Mutating a nanobody against a Mycolicibacter DUF3846 domain-containing protein

Target sequence: MTDTCISALVLYADSAAIPYPSQLNPDVERYHAIVGGYIESVRLTMPDGTQAAMYVNEEGKLDGLPVNPVATLLVRTLNLHIGKQDIVGTVVIVGVDGCEDADVPGAVVSVVQQLHVELRIAGYVRTLRERGER

Starting nanobody (VHH, 121 residues): QVQLQESGGGLVQAGGSLRLSCTYSGQIAFIIALGWFRQAPGKERETVATIERLFGAVQYADAVKGRFTISRDNAKDTVYLEMNSLKPEDTAVYYCASSSDGWDEGDYDNWGQGTQVTVSS

This is the structural model for those sequences.
Amino acid sequence: MTDTCISALVLYADSAAIPYPSQLNPDVERYHAIVGGYIESVRLTMPDGTQAAMYVNEEGKLDGLPVNPVATLLVRTLNLHIGKQDIVGTVVIVGVDGCEDADVPGAVVSVVQQLHVELRIAGYVRTLRERGER
Amino acid sequence: QVQLQESGGGLVQAGGSLRLSCTYSGQIAFIIALGWFRQAPGKERETVATIERLFGAVQYADAVKGRFTISRDNAKDTVYLEMNSLKPEDTAVYYCASSSDGWDEGDYDNWGQGTQVTVSS
């Protein structure tokens, strides 16, 4: 049993809480447990060259997992062109150090938190407009 | 879906100024980038200026650098194109567009109907 942990960002599809990094053991079994199945990796590249990896459920669409709006917006905002596919289910974001997973970069955490807040505000404003129209 | 409505076009003398506005609505939380594009008669549509959502980065076509400014007002859900020192070759239909995925030239997938700008000698 290893005591090695890294800072990772777990994004749930429907969480209202601002996501913050948490400590976890960076092994495949841990990722499988969090994601809820077999994983695939999406490489994230920030405009400043910062690299990260996002682990997603590789069968999530077949399993009918819900859209993860923050993760979806993150991929689209980073200009990664993985298609117009939605990211579904719970995802894990970590940093990359060569071939190893590493602490999630602060720049990535900041972007994710900004996108989360923007989605929450947009949802609130839309609700107010709908009530005003009734 | 995102709806886009341009305004502010018209006839202006060379050397003059004009400000275009584009109001966006609908699923605006998913806008990744906004841009102004133009198409003169007999020519292909070309990028004029873009503004990226997350980092605020702006890009300009070489032909308009120093004369045009793109900006975004989040409180009014509006993107602007301030056009100064206008030349007859700026005459075109100007389109507002948004991207739902990325900010490369081919990523713009929602388009307004366009507004005519005519610059006379």

Residues were numbered sequentially along each chain, without an antibody numbering scheme. The site on the target, a DUF3846 domain-containing protein from Mycolicibacter, included helical residues around R76 and T77 and from V111 to L119, a strand-to-loop turn at M46 and P47, and a loop running from N79 to K84. The starting binder addressed it with all three complementarity-determining regions (CDRs). CDR1 lay against target R76, T77 and L119; CDR2 against M46, P47, T77, V111 and E118; and CDR3 along the stretch from R76 to K84.

All structures and outcomes here were computed by prediction, and none was measured in an assay. Each mutant was compared with the parent, the best design up to that point, and its mutations were carried forward only if it became the new parent.

Mutant 1. The mutation D109→E lengthened a CDR3 aspartate that formed a salt bridge with target K84. The mutant's complex was predicted to be looser than the parent's. E109 made no lasting contact, and binder D107 paired with K84 instead. Binder G102 also lost its backbone hydrogen bond to target R76, and W103 left target T77 and L78. Although the charge was conserved, the extra methylene apparently did not suit this arrangement of the loop.

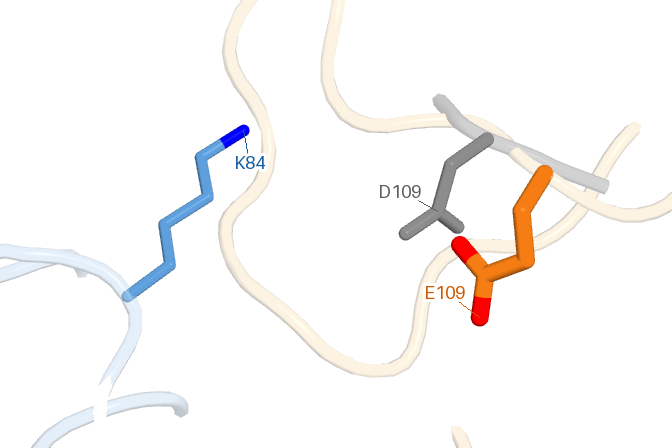
Binder D109→E beside target K84, with the old side chain in gray, the new one in orange and target residues in blue. Here and below, any dashes link polar atoms that lie close in one sampled model; the discussion ignores those that don't recur across predictions.

Mutant 2. D101→G removed a CDR3 side chain that rested against target R76. Put simply, the binder was predicted to stick about as tightly as before. G101 only grazed target R76, G83 and K84. Binder G102 and W103 lost the same contacts as in mutant 1, while D107 gained a salt bridge to target K84 and F55 reached target T77. The aspartate seemed dispensable, perhaps because these changes balanced out.

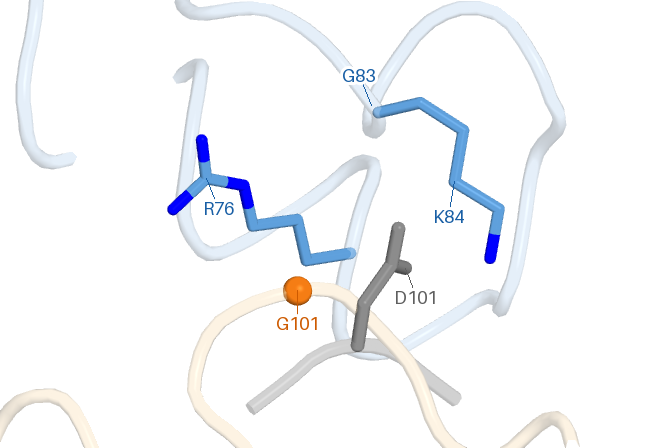
Binder D101→G with target R76, G83 and K84.

Mutant 3. F55→V in CDR2 was combined with D101→G. The phenylalanine had lain against target M46, P47 and V111, and the aspartate against R76. Swapping in the pair gave a stronger predicted binder, which became the parent. V55 nestled against target P47 and T77, and G101 formed a backbone hydrogen bond to K84. The contacts shifted more widely too: binder A29 reached target E118 and L119, I32 traded T77 for L73, and L54 left T77 and V111. Since D101→G alone had been neutral, the valine probably drove the gain, alone or with the glycine, by letting the binder settle differently.

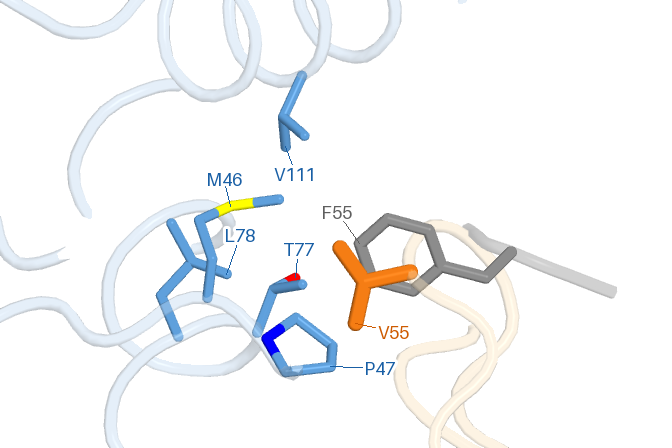
Binder F55→V with target M46, P47, T77, L78 and V111.

Mutant 4. S100→Y placed an aromatic ring at a CDR3 position that made a backbone hydrogen bond to target R76. The mutation was expected to lower affinity sharply. Y100 leaned on R76 without that bond, and binder D107 lost both its salt bridge and its backbone hydrogen bond to target K84. Binder L54 gained contact with target Q114, but the ring's bulk had probably pushed CDR3 away from its polar partners.

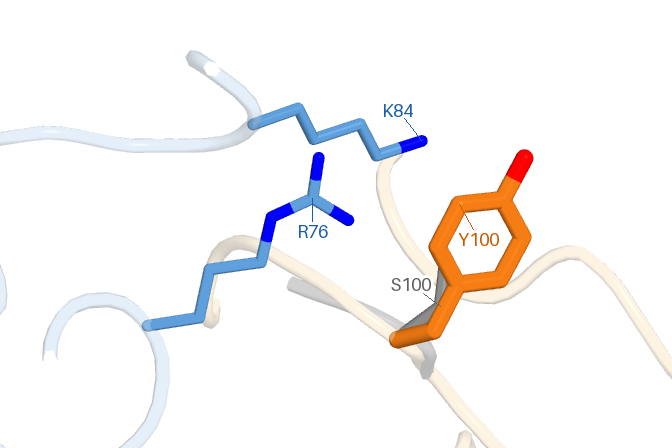
Binder S100→Y with target R76 and K84.

Mutant 5. I32→F in CDR1 was paired with A57→Y in CDR2. The isoleucine had touched target L73 and R76, and the alanine P47. This variant was thought to be much less able to bind, and the prediction found no reliable placement for it. Both mutations put large rings where smaller side chains already met the target, so crowding was plausible, but neither could be singled out.

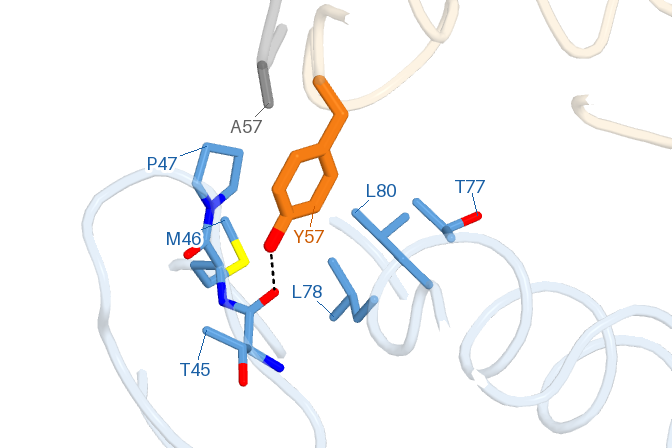
Binder A57→Y with target T45, M46, P47, T77, L78 and L80.

Mutant 6. A29→N altered a CDR1 alanine that sat against target E118 and L119. The resulting complex was predicted to be far looser than the parent's, and its geometry was too uncertain to assign contacts. A methyl group fits closely against a helix, whereas the larger, polar amide may have lacked room or a hydrogen-bonding partner beside the leucine.

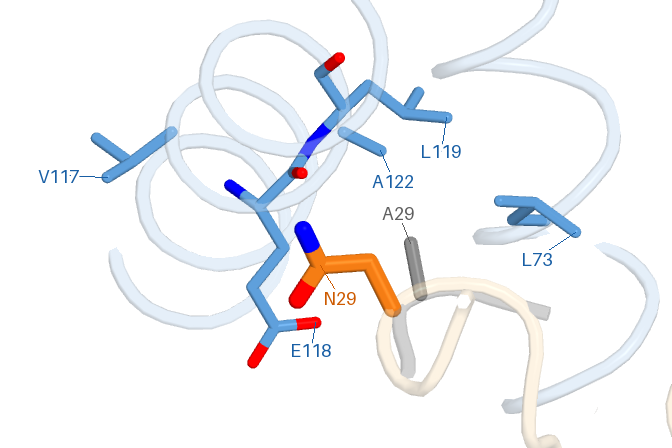
Binder A29→N laid onto the parent's pose, near target L73, E118, L119 and A122.

Mutant 7. G101→Q and W103→Y changed CDR3 together. The glycine had made a backbone hydrogen bond to target K84, and the tryptophan had covered L80. In short, the modelled binder stuck much less tightly, with no dependable pose. A long side chain at 101 may have obstructed the approach to K84, but the effect of the tyrosine could not be separated from it.

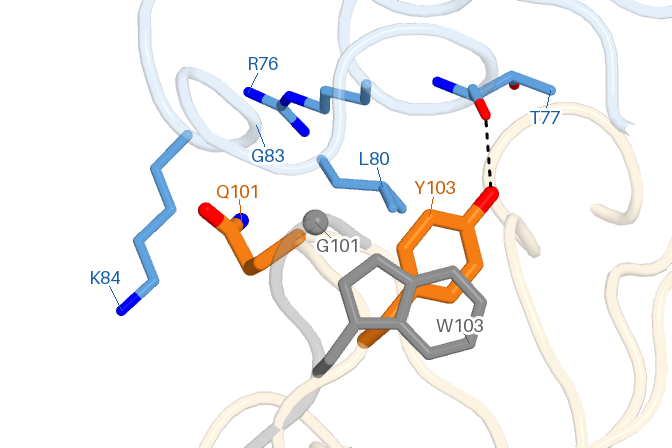
Binder G101→Q and W103→Y with target R76, T77, L80, G83 and K84.

Mutant 8. E52→R reversed the charge of a CDR2 residue that only brushed target P47, T77 and L80. Swapping in arginine left a stronger binder by prediction, and this became the parent. R52 hydrogen-bonded to the backbone of target T77. Binder L54 regained target V111, W103 regained T77, and S100 hydrogen-bonded to K84, although I32 left L73 and both G101 and D107 lost backbone bonds to K84. Arginine has the reach and the donor groups to engage a backbone carbonyl, which glutamate cannot do, and this likely explained the gain.

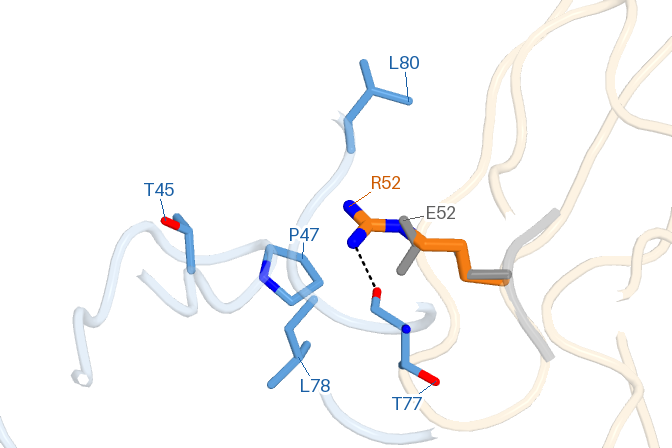
Binder E52→R with target T45, P47, T77, L78 and L80.

Mutant 9. Y108→F removed the hydroxyl from a CDR3 tyrosine that had no persistent contact with the target. The mutation was expected to leave affinity essentially intact. F108 likewise stayed clear of the target, so the hydroxyl presumably contributed little to the interface.

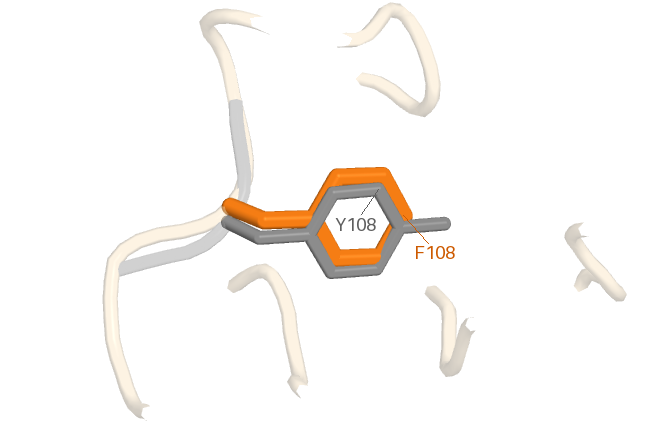
Binder Y108→F, with no target residue close enough to be drawn.

Mutant 10. R52→L and R53→Q replaced adjacent CDR2 arginines. The first had hydrogen-bonded to the backbone of target T77, and the second had formed a salt bridge with E118. The variant was thought to be far less able to bind, and no trustworthy pose emerged. Leucine's side chain cannot donate a hydrogen bond and glutamine carries no charge, so both interactions were probably compromised, in unknown proportion.

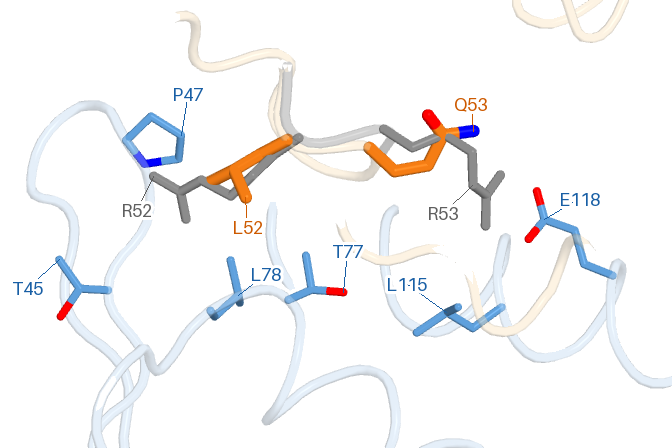
Binder R52→L and R53→Q laid onto the parent's pose, near target P47, T77, L115 and E118.

Mutant 11. L54→I moved the branch point of a CDR2 side chain lying against target V111, Q114 and L115. The complex was predicted to be looser than with the parent. I54 touched the same residues, while binder S100 lost its hydrogen bond to target K84. The contacts offered no clear explanation, although branching nearer the backbone may have fitted the helix less well.

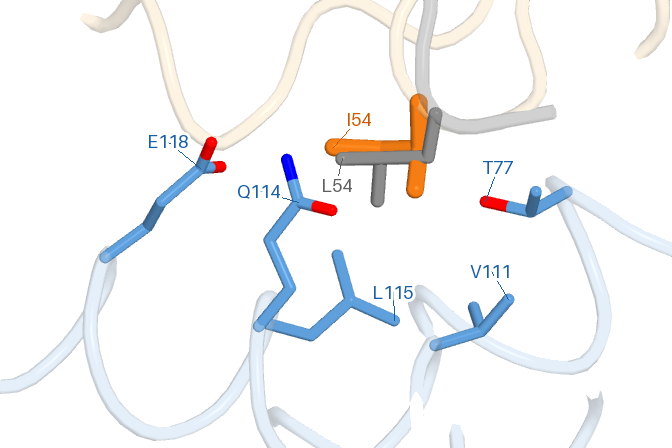
Binder L54→I with target V111, Q114, L115 and E118.

Mutant 12. G101→S added a small side chain where the glycine now only skimmed target R76 and K84. Put simply, the binder was predicted to stick much as before. S101 rested on K84, while binder S100 lost its hydrogen bond and D109 its salt bridge to that lysine. There was apparently room for serine, with the new contact perhaps offsetting the losses.

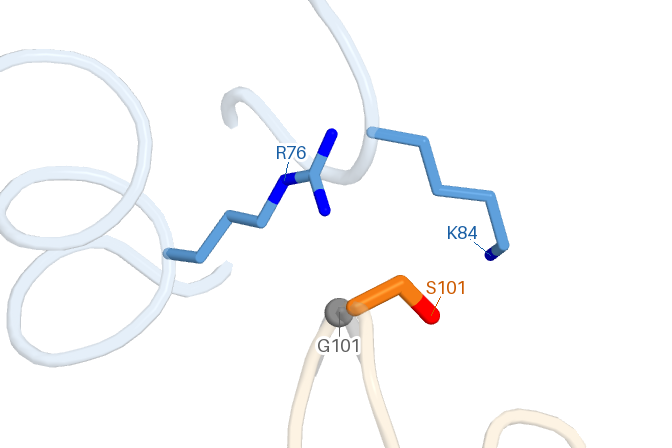
Binder G101→S with target R76 and K84.

Mutant 13. F30→M in CDR1 accompanied L54→S in CDR2. The phenylalanine had touched target L73 and L119, and the leucine V111, Q114 and L115. Swapping in both left a much weaker predicted binder that could not be placed with confidence. A small polar serine would leave that largely hydrophobic patch uncovered, which was a plausible cause, but the mutations were not tested separately.

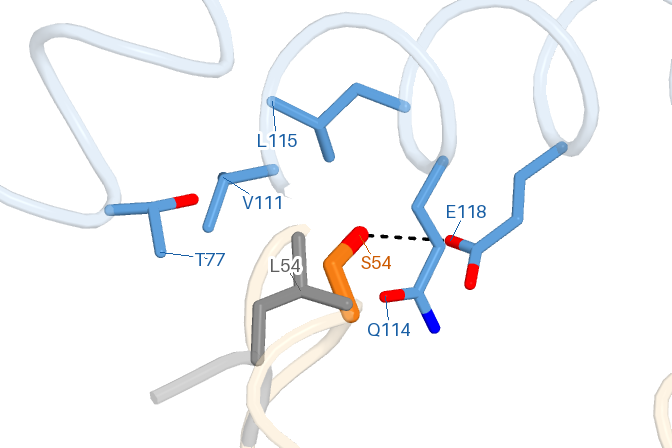
Binder L54→S with target T77, V111, Q114, L115 and E118.

Mutant 14. F30→G and W103→D removed aromatic rings from CDR1 and CDR3. F30 had lain against target L73 and L119, and W103 against T77 and L80. Together the mutations were expected to leave affinity about the same. G30 scarcely reached L73, while D103 still touched L80. Binder R52 gained contact with target L80 and D107 a backbone hydrogen bond to K84, whereas L54 lost V111 and S100 its bond to K84. Neither ring appeared essential, although opposing effects could have cancelled. This tolerance also cast suspicion on L54→S in mutant 13 and G101→Q in mutant 7.

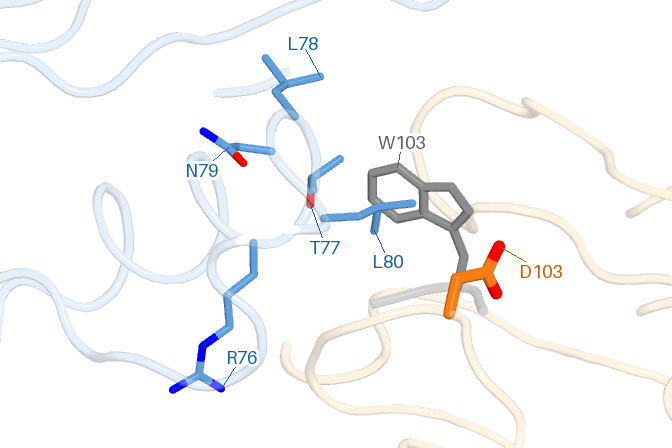
Binder W103→D with target R76, T77, L78, N79 and L80.

Mutant 15. L54→Y enlarged the CDR2 residue that met target V111, Q114 and L115. The variant was thought to be much less able to bind. Y54 kept Q114 and L115 but touched E118 in place of V111. Binder I32 lost target R76 and S100 its bond to K84, although D107 gained a backbone bond to that lysine. The ring was probably too large for the leucine's niche. Taken with the isoleucine result, this suggested that the patch selected for shape as well as hydrophobicity.

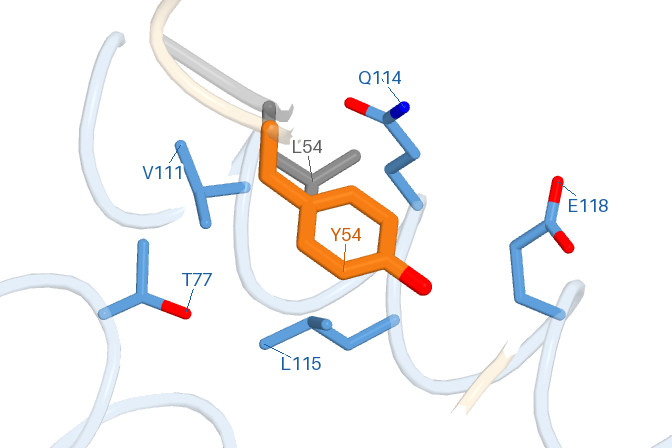
Binder L54→Y with target V111, Q114, L115 and E118.

Mutant 16. R52→D was combined with G101→A. The arginine had bonded to the backbone of target T77, and the glycine had lightly touched R76 and K84. The complex was predicted to be far looser than the parent's, with no credible pose. Because serine had been tolerated at 101, the aspartate was the likelier cause: it is short, acidic and unable to donate to a carbonyl. The pairing prevented a firm assignment.

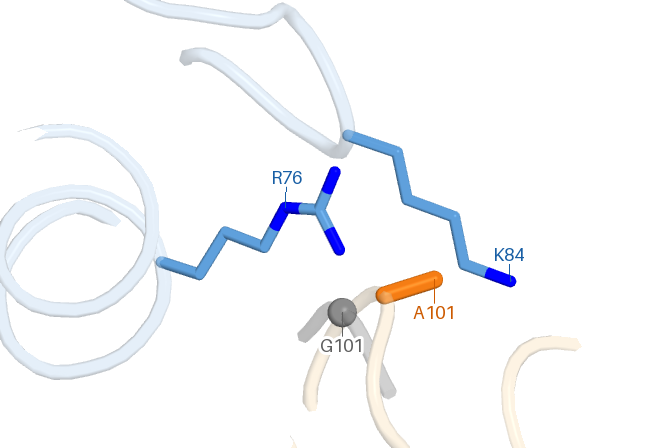
Binder G101→A laid onto the parent's pose, with target R76 and K84.

Mutant 17. D109→E was made again, now in a parent carrying R52, V55 and G101, where D109 still formed a salt bridge with target K84. Put simply, the binder was predicted to stick more tightly, and it became the parent. E109 kept the salt bridge and also lay against the lysine. Binder G101 and D107 regained backbone hydrogen bonds to K84, and I32 returned to target L73, while S100 lost its bond to K84 and W103 left T77. The contrast with mutant 1 suggested that the intervening mutations had positioned CDR3 so that the longer acid could engage the lysine.

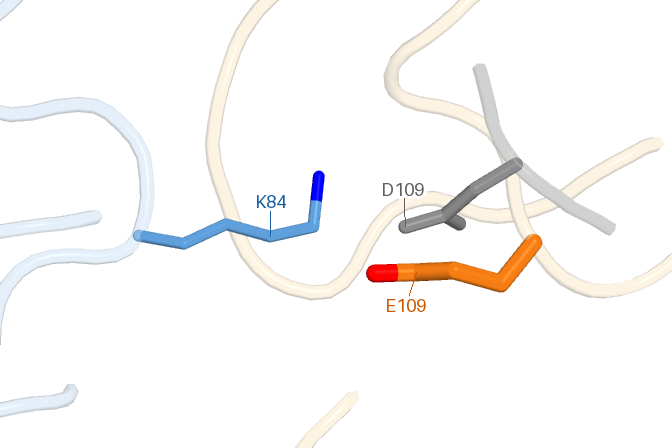
Binder D109→E, in the later parent, with target K84.

Mutant 18. D107→A removed a CDR3 carboxylate from a residue that held target K84 by a salt bridge and a backbone hydrogen bond. Swapping in alanine left a weaker binder by prediction. A107 hardly touched the lysine, binder G101 lost its backbone bond to it, and E109 no longer packed against it. D107 probably both paired with K84 and held it in place for the neighboring residues.

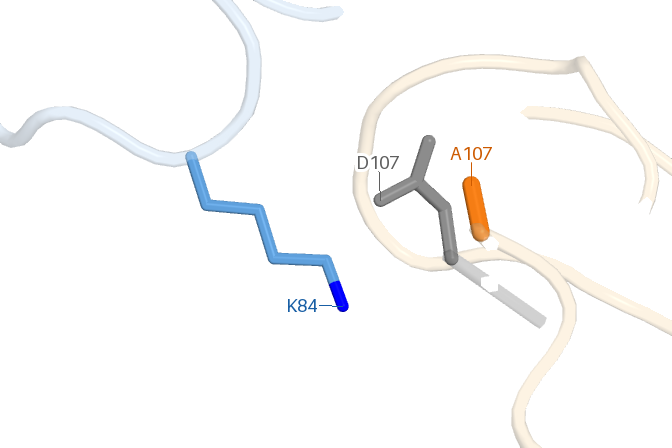
Binder D107→A with target K84.

The best design overall was mutant 17, which carried E52→R, F55→V, D101→G and D109→E. It was predicted to bind far better than the starting nanobody, with a confidently modelled interface.

Final sequence: QVQLQESGGGLVQAGGSLRLSCTYSGQIAFIIALGWFRQAPGKERETVATIRRLVGAVQYADAVKGRFTISRDNAKDTVYLEMNSLKPEDTAVYYCASSSGGWDEGDYENWGQGTQVTVSS

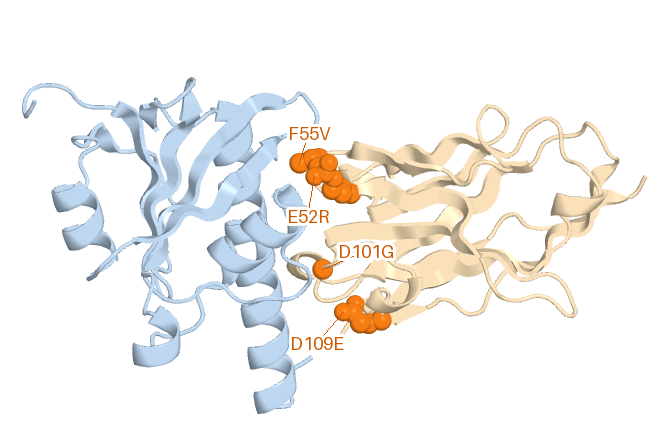
The whole final complex, with the target in pale blue, the binder in pale orange and the side chains that differ from the start as orange spheres.

The predictions favored a binder that surrounded target K84 with acidic side chains and backbone hydrogen bonds. That meant aspartate at binder position 107, glycine or another small residue at 101, and glutamate at 109, the last only once the other retained mutations were present. In CDR2 they favored arginine at 52 to reach the backbone of target T77, leucine at 54 against V111 and L115, and a compact valine at 55 against P47 and T77. Binder R53 kept its salt bridge to target E118, although its contribution was never isolated. Small side chains suited binder position 29, against target E118 and L119, and position 100, beside R76.

The changes to avoid, by prediction, were tyrosine at binder 54 or 100, isoleucine at 54, asparagine at 29 and loss of the acid at 107. Paired mutations also argued against replacing R52 and against placing aromatic rings at both 32 and 57. The hydroxyl of Y108 and the rings of F30 and W103, removed together, appeared expendable. Overall, the modelled target rewarded close fit and well-placed polar groups more than added bulk.